The starting design was a 65-residue minibinder set against a mostly helical face of a JAB domain-containing protein.

Target sequence: MKTTKQQQGQKTQRRAKKNAQGVQLSLFDSDLRALTDRELIEELTPHADKVAEDWEWSYSMERLFNQLTPQRRRIAVAAVELYRRREGKGKLAERIRSSVSIHRIMQPYLAHLEVEEFWVLPLSNSCRLIRPVRVSVGGIDQTLADVRTVMRKLLEVGATCFAVAHNHPSGDIRPSREDNRLTEALQEAGVLMNIKLIDHVIIGGDSYYSYMDDGAI

Starting binder: SEELEREREQAKERLREAIRRNGNPSARFLMQVILDLLSDESEPLTDKEISALVQASKIAIKKFQ

A model of the two together, with the target as the first chain:
């Protein structure tokens, strides 16, 4: 039943609807499944009307988060990630099928930074993302140090293959000589440790470069 | 386990010798990565991590001999 709720009632006064049990709602939350999307958005921002209108046609988490203050966005992203992990026993992590998946996942983290960050995407046997891990901030100063750090993180989480991503704040997505050397070293280390490098993605503004798409790996 | 710690120390020593003998910069670099990971005391390695690194050391030494 898709109730068209045009009522402008006092949402803050609204009780959680009785569920099948009529049971006391938990101390931490009302039954979130009983709330409308607008009511949930009211918990996130005082500007809920505009945000809810955008949400109702877009269903885009990225657009939703971008309409929050930085502090609220950070909190909301953390809550979503914790919820995903709690539900994760029955849910599959996103499968990485191509550079497009890597770009979609990493664009929100990397596209707007003023400094370089280098991230690892450890993957399971089925090429599903375990979780993105930031390896360095401020660029790559030593190839040996970066390769050790990446491989250590992959071992810690039990990854069987991986991708890496970093950004160029200038917006230029062309690989540097140092990017090429690091990529080659990671690929070779991956062969020795049986953790295959599947792609390296460079993000610059709205664009990206993929070593795999370019045939460079 | 104590067996894996013994294997860890043996792998480190064999890597040091292999690096010393090998003039190929790329081979030395890759073996040095494995050696540094085996030698990192900043956080304890699990038995599973030690086993994986010991195996990687054997593969690398054989490959670059």
């Amino acid at each position: 039943m898709k109730t068209t709720k045009q009522q402008q009632g006092q949402k803050t006064q609204r009780r959680a609807k009785k569920n099948a049990q009529g049971v006391q709602l938990s101390l931490f939350d009302s039954d979130l499944r009983a709330l409308t999307d607008r009511e949930l958005i009211e918990e996130l921002t005082p500007h809920a009307d505009k945000v809810a209108e955008d949400w109702e046609w877009s269903y885009s988490m990225e657009r939703l988060f971008n309409q929050l203050t930085p502090q609220r966005r950070r909190i909301a992203v953390a809550a979503v990630e914790l919820y995903r992990r709690r539900e994760g026993k029955g849910k599959l992590a996103e499968r990485i099928r191509s550079s497009v998946s890597i770009h979609r996942i990493m664009q929100p983290y990397l596209a707007h930074l003023e400094v370089e960050e280098f991230w690892v995407l450890p993957l399971s046997n089925s090429c599903r993302l375990i979780r993105p891990v930031r390896v360095s901030v401020g660029g790559i100063d030593q190839t040996l140090a970066d390769v050790r750090t990446v491989m250590r993180k992959l071992l810690e989480v039990g990854a069987t293959c991986f991708a890496v991503a970093h950004n160029h704040p200038s917006g230029d997505i062309r690989p540097s000589r140092e990017d090429n050397r690091l990529t080659e070293a990671l690929q070779e280390a991956g062969v020795l440790m049986n953790i295959k490098l599947i792609d390296h993605v460079i993000i610059g503004g709205d664009s990206y470069y993929s070593y795999m798409d370019d045939g460079a790996i | 386990s104590e067996e894996l710690e013994r294997e860890r120390e043996q792998a480190k020593e064999r890597l040091r010798e292999a690096i010393r003998r090998n003039g190929n910069p790329s081979a030395r670099f890759l073996m040095q990565v494995i050696l540094d990971l085996l030698s990192d005391e900043s956080e304890p390695l699990t038995d599973k991590e030690i086993s994986a690194l010991v195996q990687a050391s054997k593969i690398a030494i054989k490959k670059f001999q």

All structures and binding outcomes here were computed, and none was measured.

The binder's second helix laid Phe29, Leu30, Val33 and Leu37 across the target, with Asp36 pairing with target Arg148. In the following loop, Asp40 and Glu43 formed salt bridges with target Arg152. From the third helix, Glu49, Leu53, Ala56 and Ala60 met a hydrophobic patch made of target Leu155, Leu192 and Met193. Each candidate was compared with the parent sequence, meaning the best design up to that point.

## Candidate 1: D36T

Binder Asp36 lay against target Arg148 and formed a salt bridge with it. With threonine there, computed binding went down. Thr36 made no lasting contact and the binder sat differently, suggesting that the charge pair had helped hold it in place.

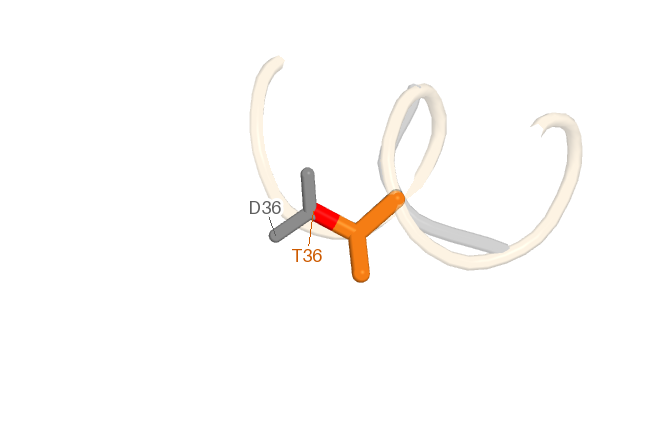
D36T, with the old binder overlaid on the new pose, the old side chain gray and the new one orange; target residues, blue in these close-ups, are too distant to appear here. Dashes in these pictures mark polar contacts in a single prediction; the text counts only contacts that most of the models share.

## Candidate 2: V33E

Val33, on the binder's second helix, rested on target Val147 and Arg148. The glutamate version was expected to be a much weaker binder. It could not be placed reliably, so the cause is uncertain, though burying a charge beside Val147 might cost more than nearby Arg148 could repay.

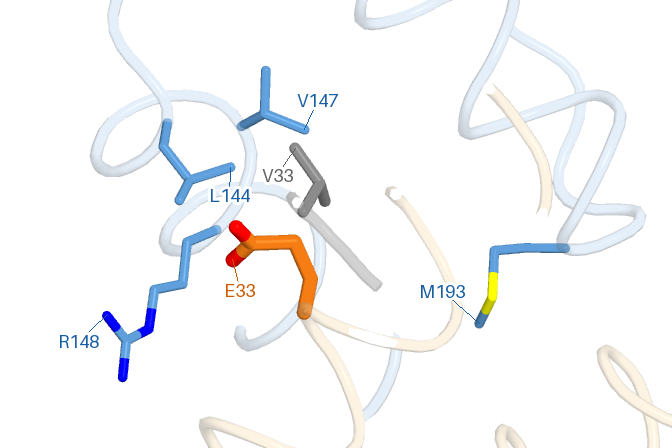
V33E with target Leu144, Val147, Arg148 and Met193.

## Candidate 3: E43Y

In the binder's loop, Glu43 made a salt bridge and a backbone hydrogen bond with target Arg152, while sitting near the like-charged Glu156. Tyrosine was far inferior by the score. No dependable pose emerged, but losing the charge pair without a replacement is a plausible cause.

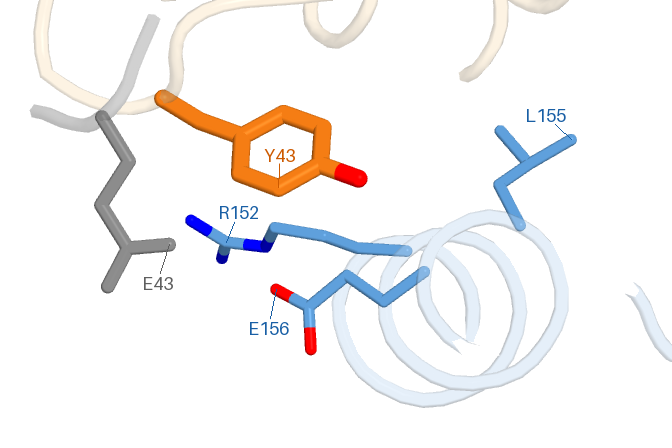
E43Y with target Arg152, Leu155 and Glu156.

## Candidate 4: E43R

The same Glu43, paired with target Arg152 and close to Glu156, became arginine. Computed binding went up sharply. Arg43 gave up Arg152 and instead lay against Glu156 in a salt bridge, probably turning a repulsion into an attraction while binder Asp40 still served Arg152. E43R entered the parent sequence.

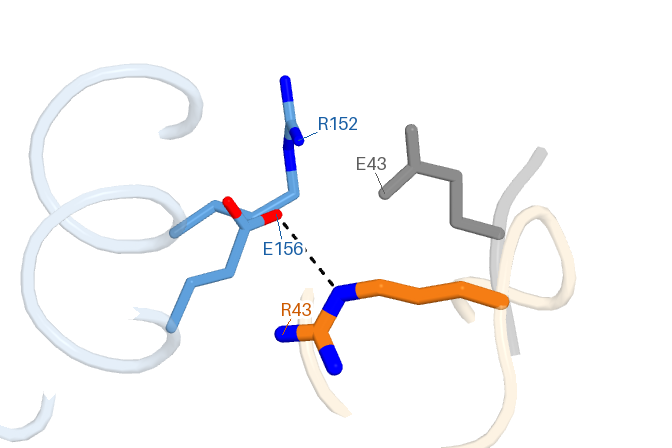
E43R with target Arg152 and Glu156.

## Candidate 5: F29L

Binder Phe29 leaned on target Val147. Leucine was expected to give a weaker binder. Leu29 touched Thr143 and Leu144 instead, binder Gln32 and Val33 also met Leu144, and Ile59 reached target Leu192. These additions apparently did not make up for losing the ring against Val147.

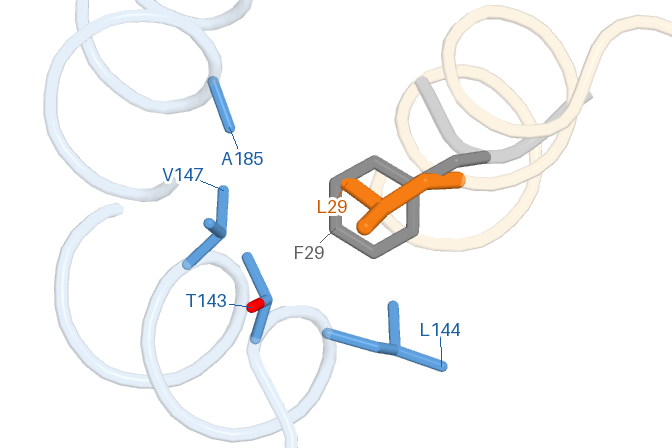
F29L with target Thr143, Leu144, Val147 and Ala185.

## Candidate 6: K48R

Lys48, on the binder's third helix, had no consistent contact with the target. Arginine was superior by the score. Arg48 hydrogen-bonded to the backbone of target Leu155, which its longer reach and multiple donors may have allowed. K48R was carried forward alongside E43R.

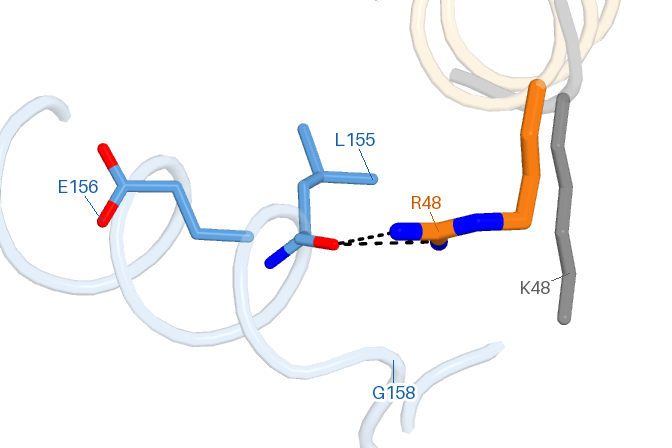
K48R with target Leu155, Glu156 and Gly158.

## Candidate 7: F29L

Leucine again replaced the Phe29 that touched target Val147, now in the parent sequence containing Arg48. Computed binding went down steeply. Leu29 and Val33 contacted target Leu144, and position 29 once more left Val147. The contacts did not explain why the penalty was larger this time.

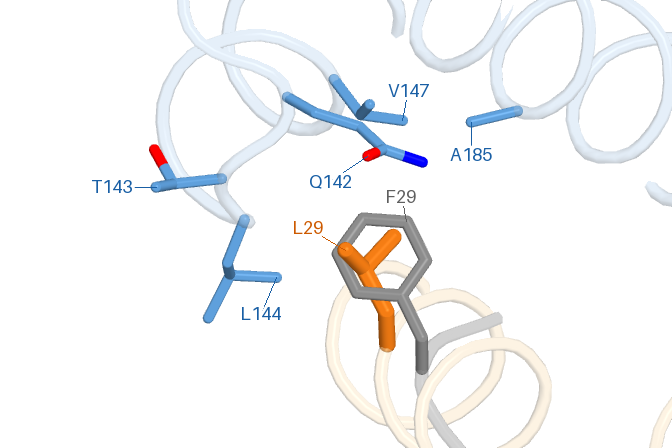
F29L with target Gln142, Thr143, Leu144, Val147 and Ala185.

## Candidate 8: A52I

Ala52, on the binder's third helix, only grazed target Leu155. With isoleucine, the design was expected to be a stronger binder. Ile52 sat against both Leu155 and Met193, while binder Glu49 gained contact with Leu155 and Leu53 with Met193. Filling this hydrophobic gap seemingly outweighed the loss of Arg48's backbone hydrogen bond. A52I joined the parent sequence.

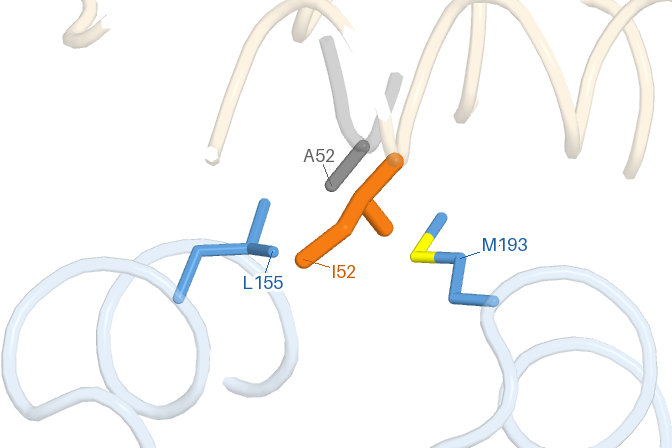
A52I with target Leu155 and Met193.

## Candidate 9: A56Q

Binder Ala56 nestled against target Leu192 and Met193. The glutamine candidate was far inferior by the score. Gln56 kept only Met193, and binder Leu37 and Ile52 both lost that residue, despite new contacts for Phe29 and Ile34 elsewhere. A longer, polar side chain probably disrupted a snug hydrophobic fit.

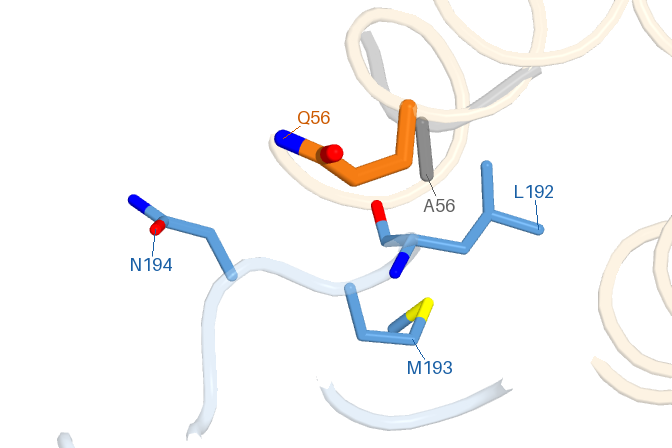
A56Q, with the old binder overlaid on the new pose, beside target Leu192, Met193 and Asn194.

## Candidate 10: E49R

Binder Glu49 lay against target Leu155. On changing it to arginine, computed binding went down a long way. Arg49 kept that contact and added a hydrogen bond to the Leu155 backbone, but Arg43 no longer rested on target Glu156, and Phe29 picked up Thr143, Leu144 and Ala185. Another positive charge near Arg43 and Arg48 may have unsettled the arrangement.

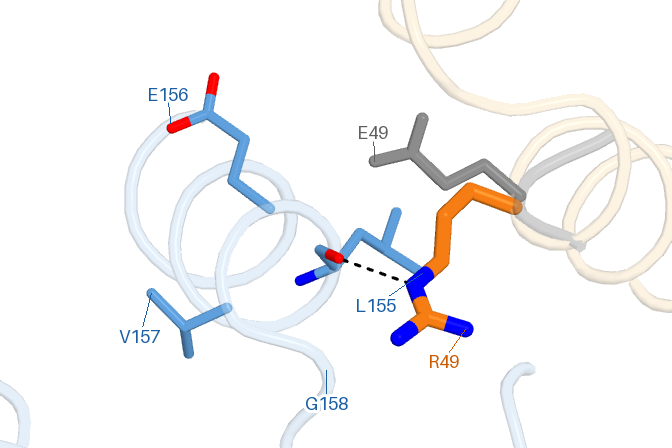
E49R with target Leu155, Glu156, Val157 and Gly158.

## Candidate 11: L30M

Leu30, on the binder's second helix, covered target Glu188, Ala189 and Leu192. Methionine left computed binding essentially unchanged. Met30 kept all those partners and added Ala185, and binder Lys63 formed a salt bridge with Glu188. One hydrophobic side chain seemed to serve as well as the other, and Leu30 stayed.

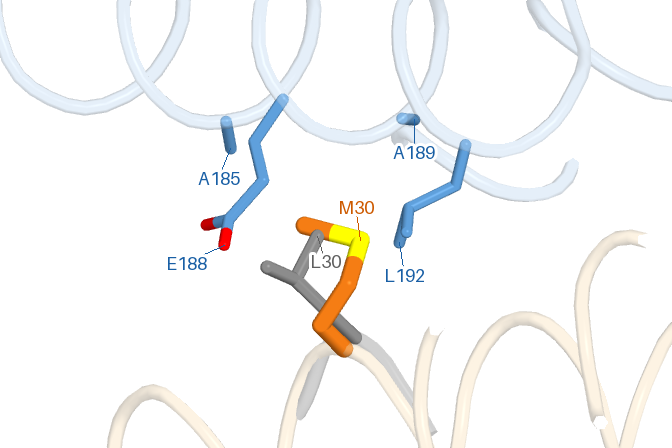
L30M with target Ala185, Glu188, Ala189 and Leu192.

## Candidate 12: I52F

Binder Ile52 touched target Leu155 and Met193. Phenylalanine was expected to make a much weaker binder. Phe52 retained both contacts and extended to Ile195, but neighbouring binder Leu53 lost Met193. The rigid ring was probably too bulky for the space.

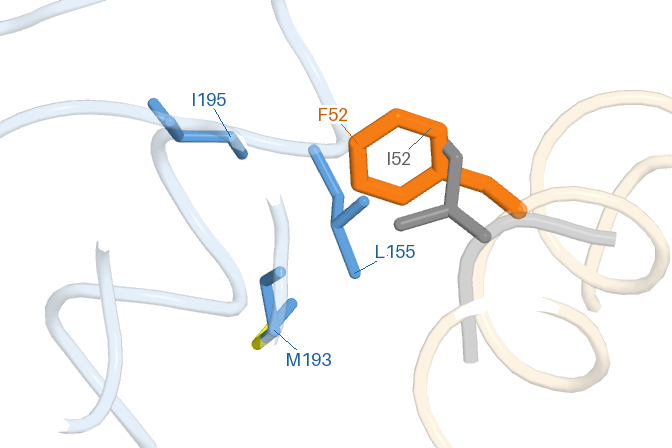
I52F with target Leu155, Met193 and Ile195.

## Candidate 13: L30R

Arginine replaced binder Leu30 over target Glu188, Ala189 and Leu192. This candidate was far inferior by the score. Arg30 formed a salt bridge with Glu188 and touched Ala185 but left Ala189 and Leu192, while Phe29 and Val33 picked up target Leu144. The charge pair appeared to be a poor trade for hydrophobic cover.

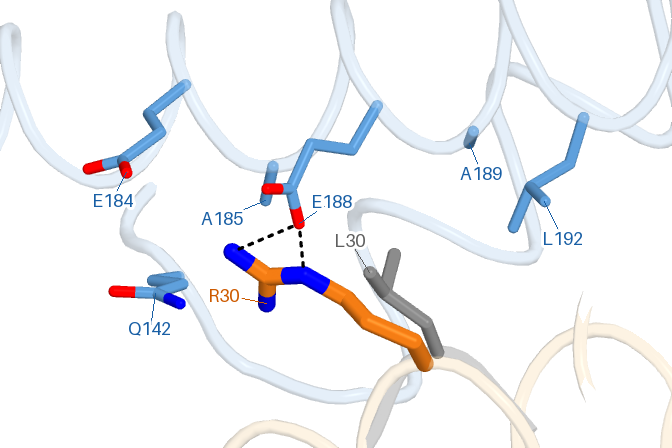
L30R with target Gln142, Glu184, Ala185, Glu188, Ala189 and Leu192.

## Candidate 14: D36N

Binder Asp36, the salt-bridge partner of target Arg148, became the similarly shaped but neutral asparagine. Computed binding went down. Asn36 still touched Arg148 without the bridge, and Phe29 and Gln32 gained contacts around target Leu144. Together with D36T, this pointed to the negative charge as the useful feature.

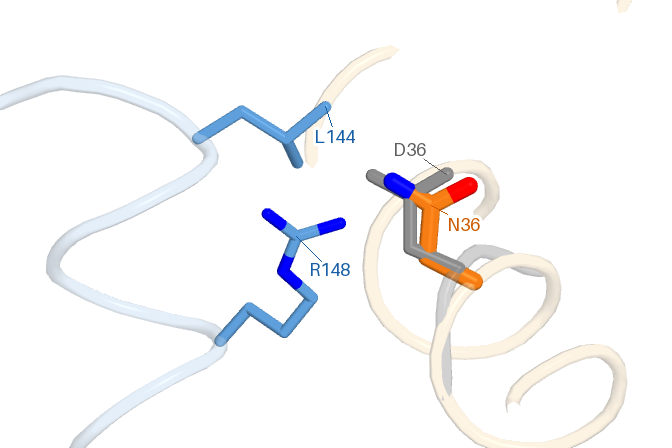
D36N with target Leu144 and Arg148.

## Candidate 15: R43Y

Binder Arg43 lay against target Glu156 in a salt bridge. The tyrosine version was expected to be a weaker binder. Tyr43 rested on Arg152 instead, and Ile52 lost target Met193. Having trailed both glutamate and arginine, tyrosine probably suffered from its inability to form a salt bridge on either side.

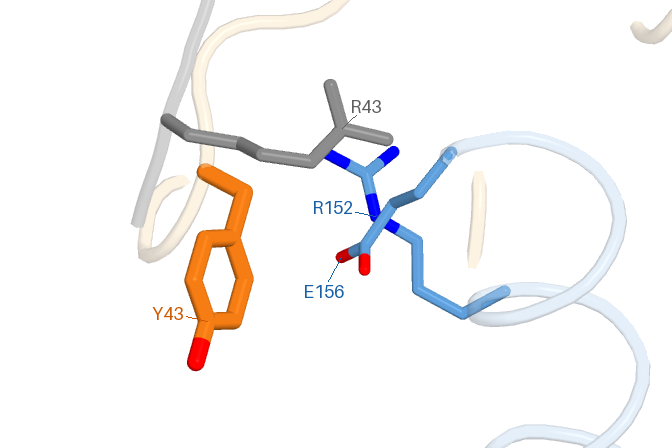
R43Y with target Arg152 and Glu156.

## Candidate 16: L30F

Binder Leu30, in contact with target Glu188, Ala189 and Leu192, became phenylalanine. The two designs were about level by the score. Phe30 kept those contacts and added Ala185, Lys63 paired with Glu188, and Arg48 hydrogen-bonded to the backbone of target Ala159. The site seemed tolerant of hydrophobic shapes, and the parent sequence was retained.

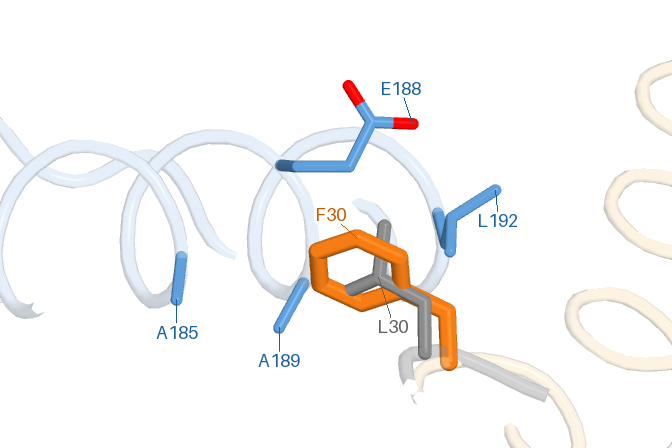
L30F with target Ala185, Glu188, Ala189 and Leu192.

## Candidate 17: I52V

Binder Ile52, spanning target Leu155 and Met193, was shortened to valine. Computed binding stayed about the same. Val52 touched only Leu155, while binder Ile34 gained target Leu192. A modest branched side chain was apparently enough, without needing to reach Met193. Ile52 was kept.

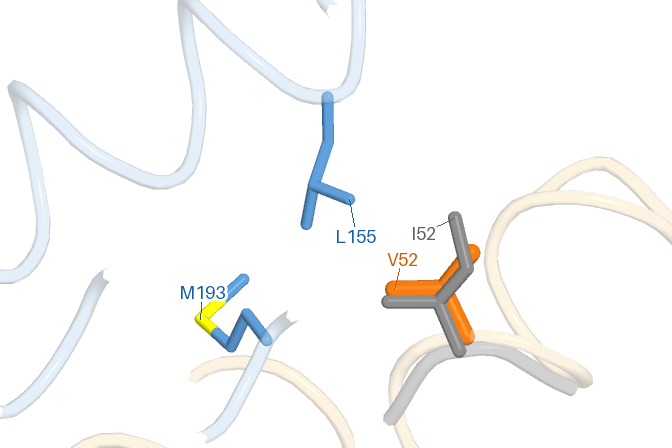
I52V with target Leu155 and Met193.

## The final design

The best design was candidate 8, carrying E43R/K48R/A52I. It had a confidently modelled interface and was expected to be a much stronger binder than the start.

Final binder: SEELEREREQAKERLREAIRRNGNPSARFLMQVILDLLSDESRPLTDREISILVQASKIAIKKFQ

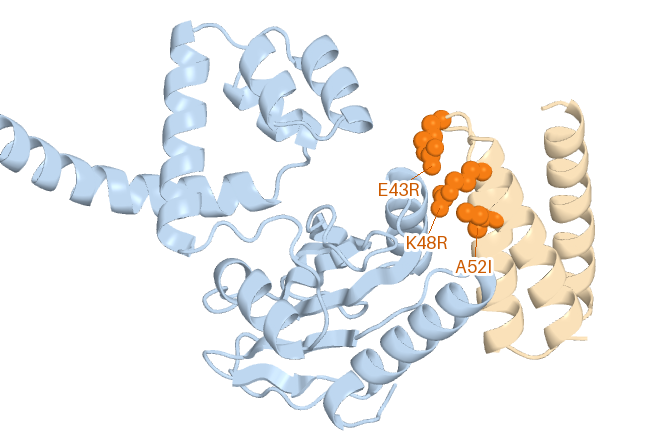
The whole final complex, with the target pale blue, the binder pale orange and the substituted side chains as orange spheres.

## What the predictions favored

The predictions favored a hydrophobic core with matched charges around it. On the binder's second helix, that meant phenylalanine at 29 and valine at 33 against target Val147, with leucine, methionine or phenylalanine at 30 over Ala189 and Leu192. On the third helix, it meant isoleucine or valine at 52 against target Leu155, and a small alanine at 56 against Leu192 and Met193. Binder Leu37, Leu53, Ile59 and Ala60 completed this core, though they were never varied.

Around it, the preferred pairs were binder Asp36 with target Arg148 and binder Arg43 with target Glu156, while the untested Asp40 held target Arg152. Arginine also beat lysine at 48, where it finally rested on target Gly158.

The predictions disfavored charge in the core (Arg30, Glu33), bulk in tight spaces (Phe52, Gln56), neutral residues at 36 or 43, leucine at 29 and arginine at 49. Extra contacts alone were a poor guide: every candidate that gained contact with target Leu144 was inferior by the score.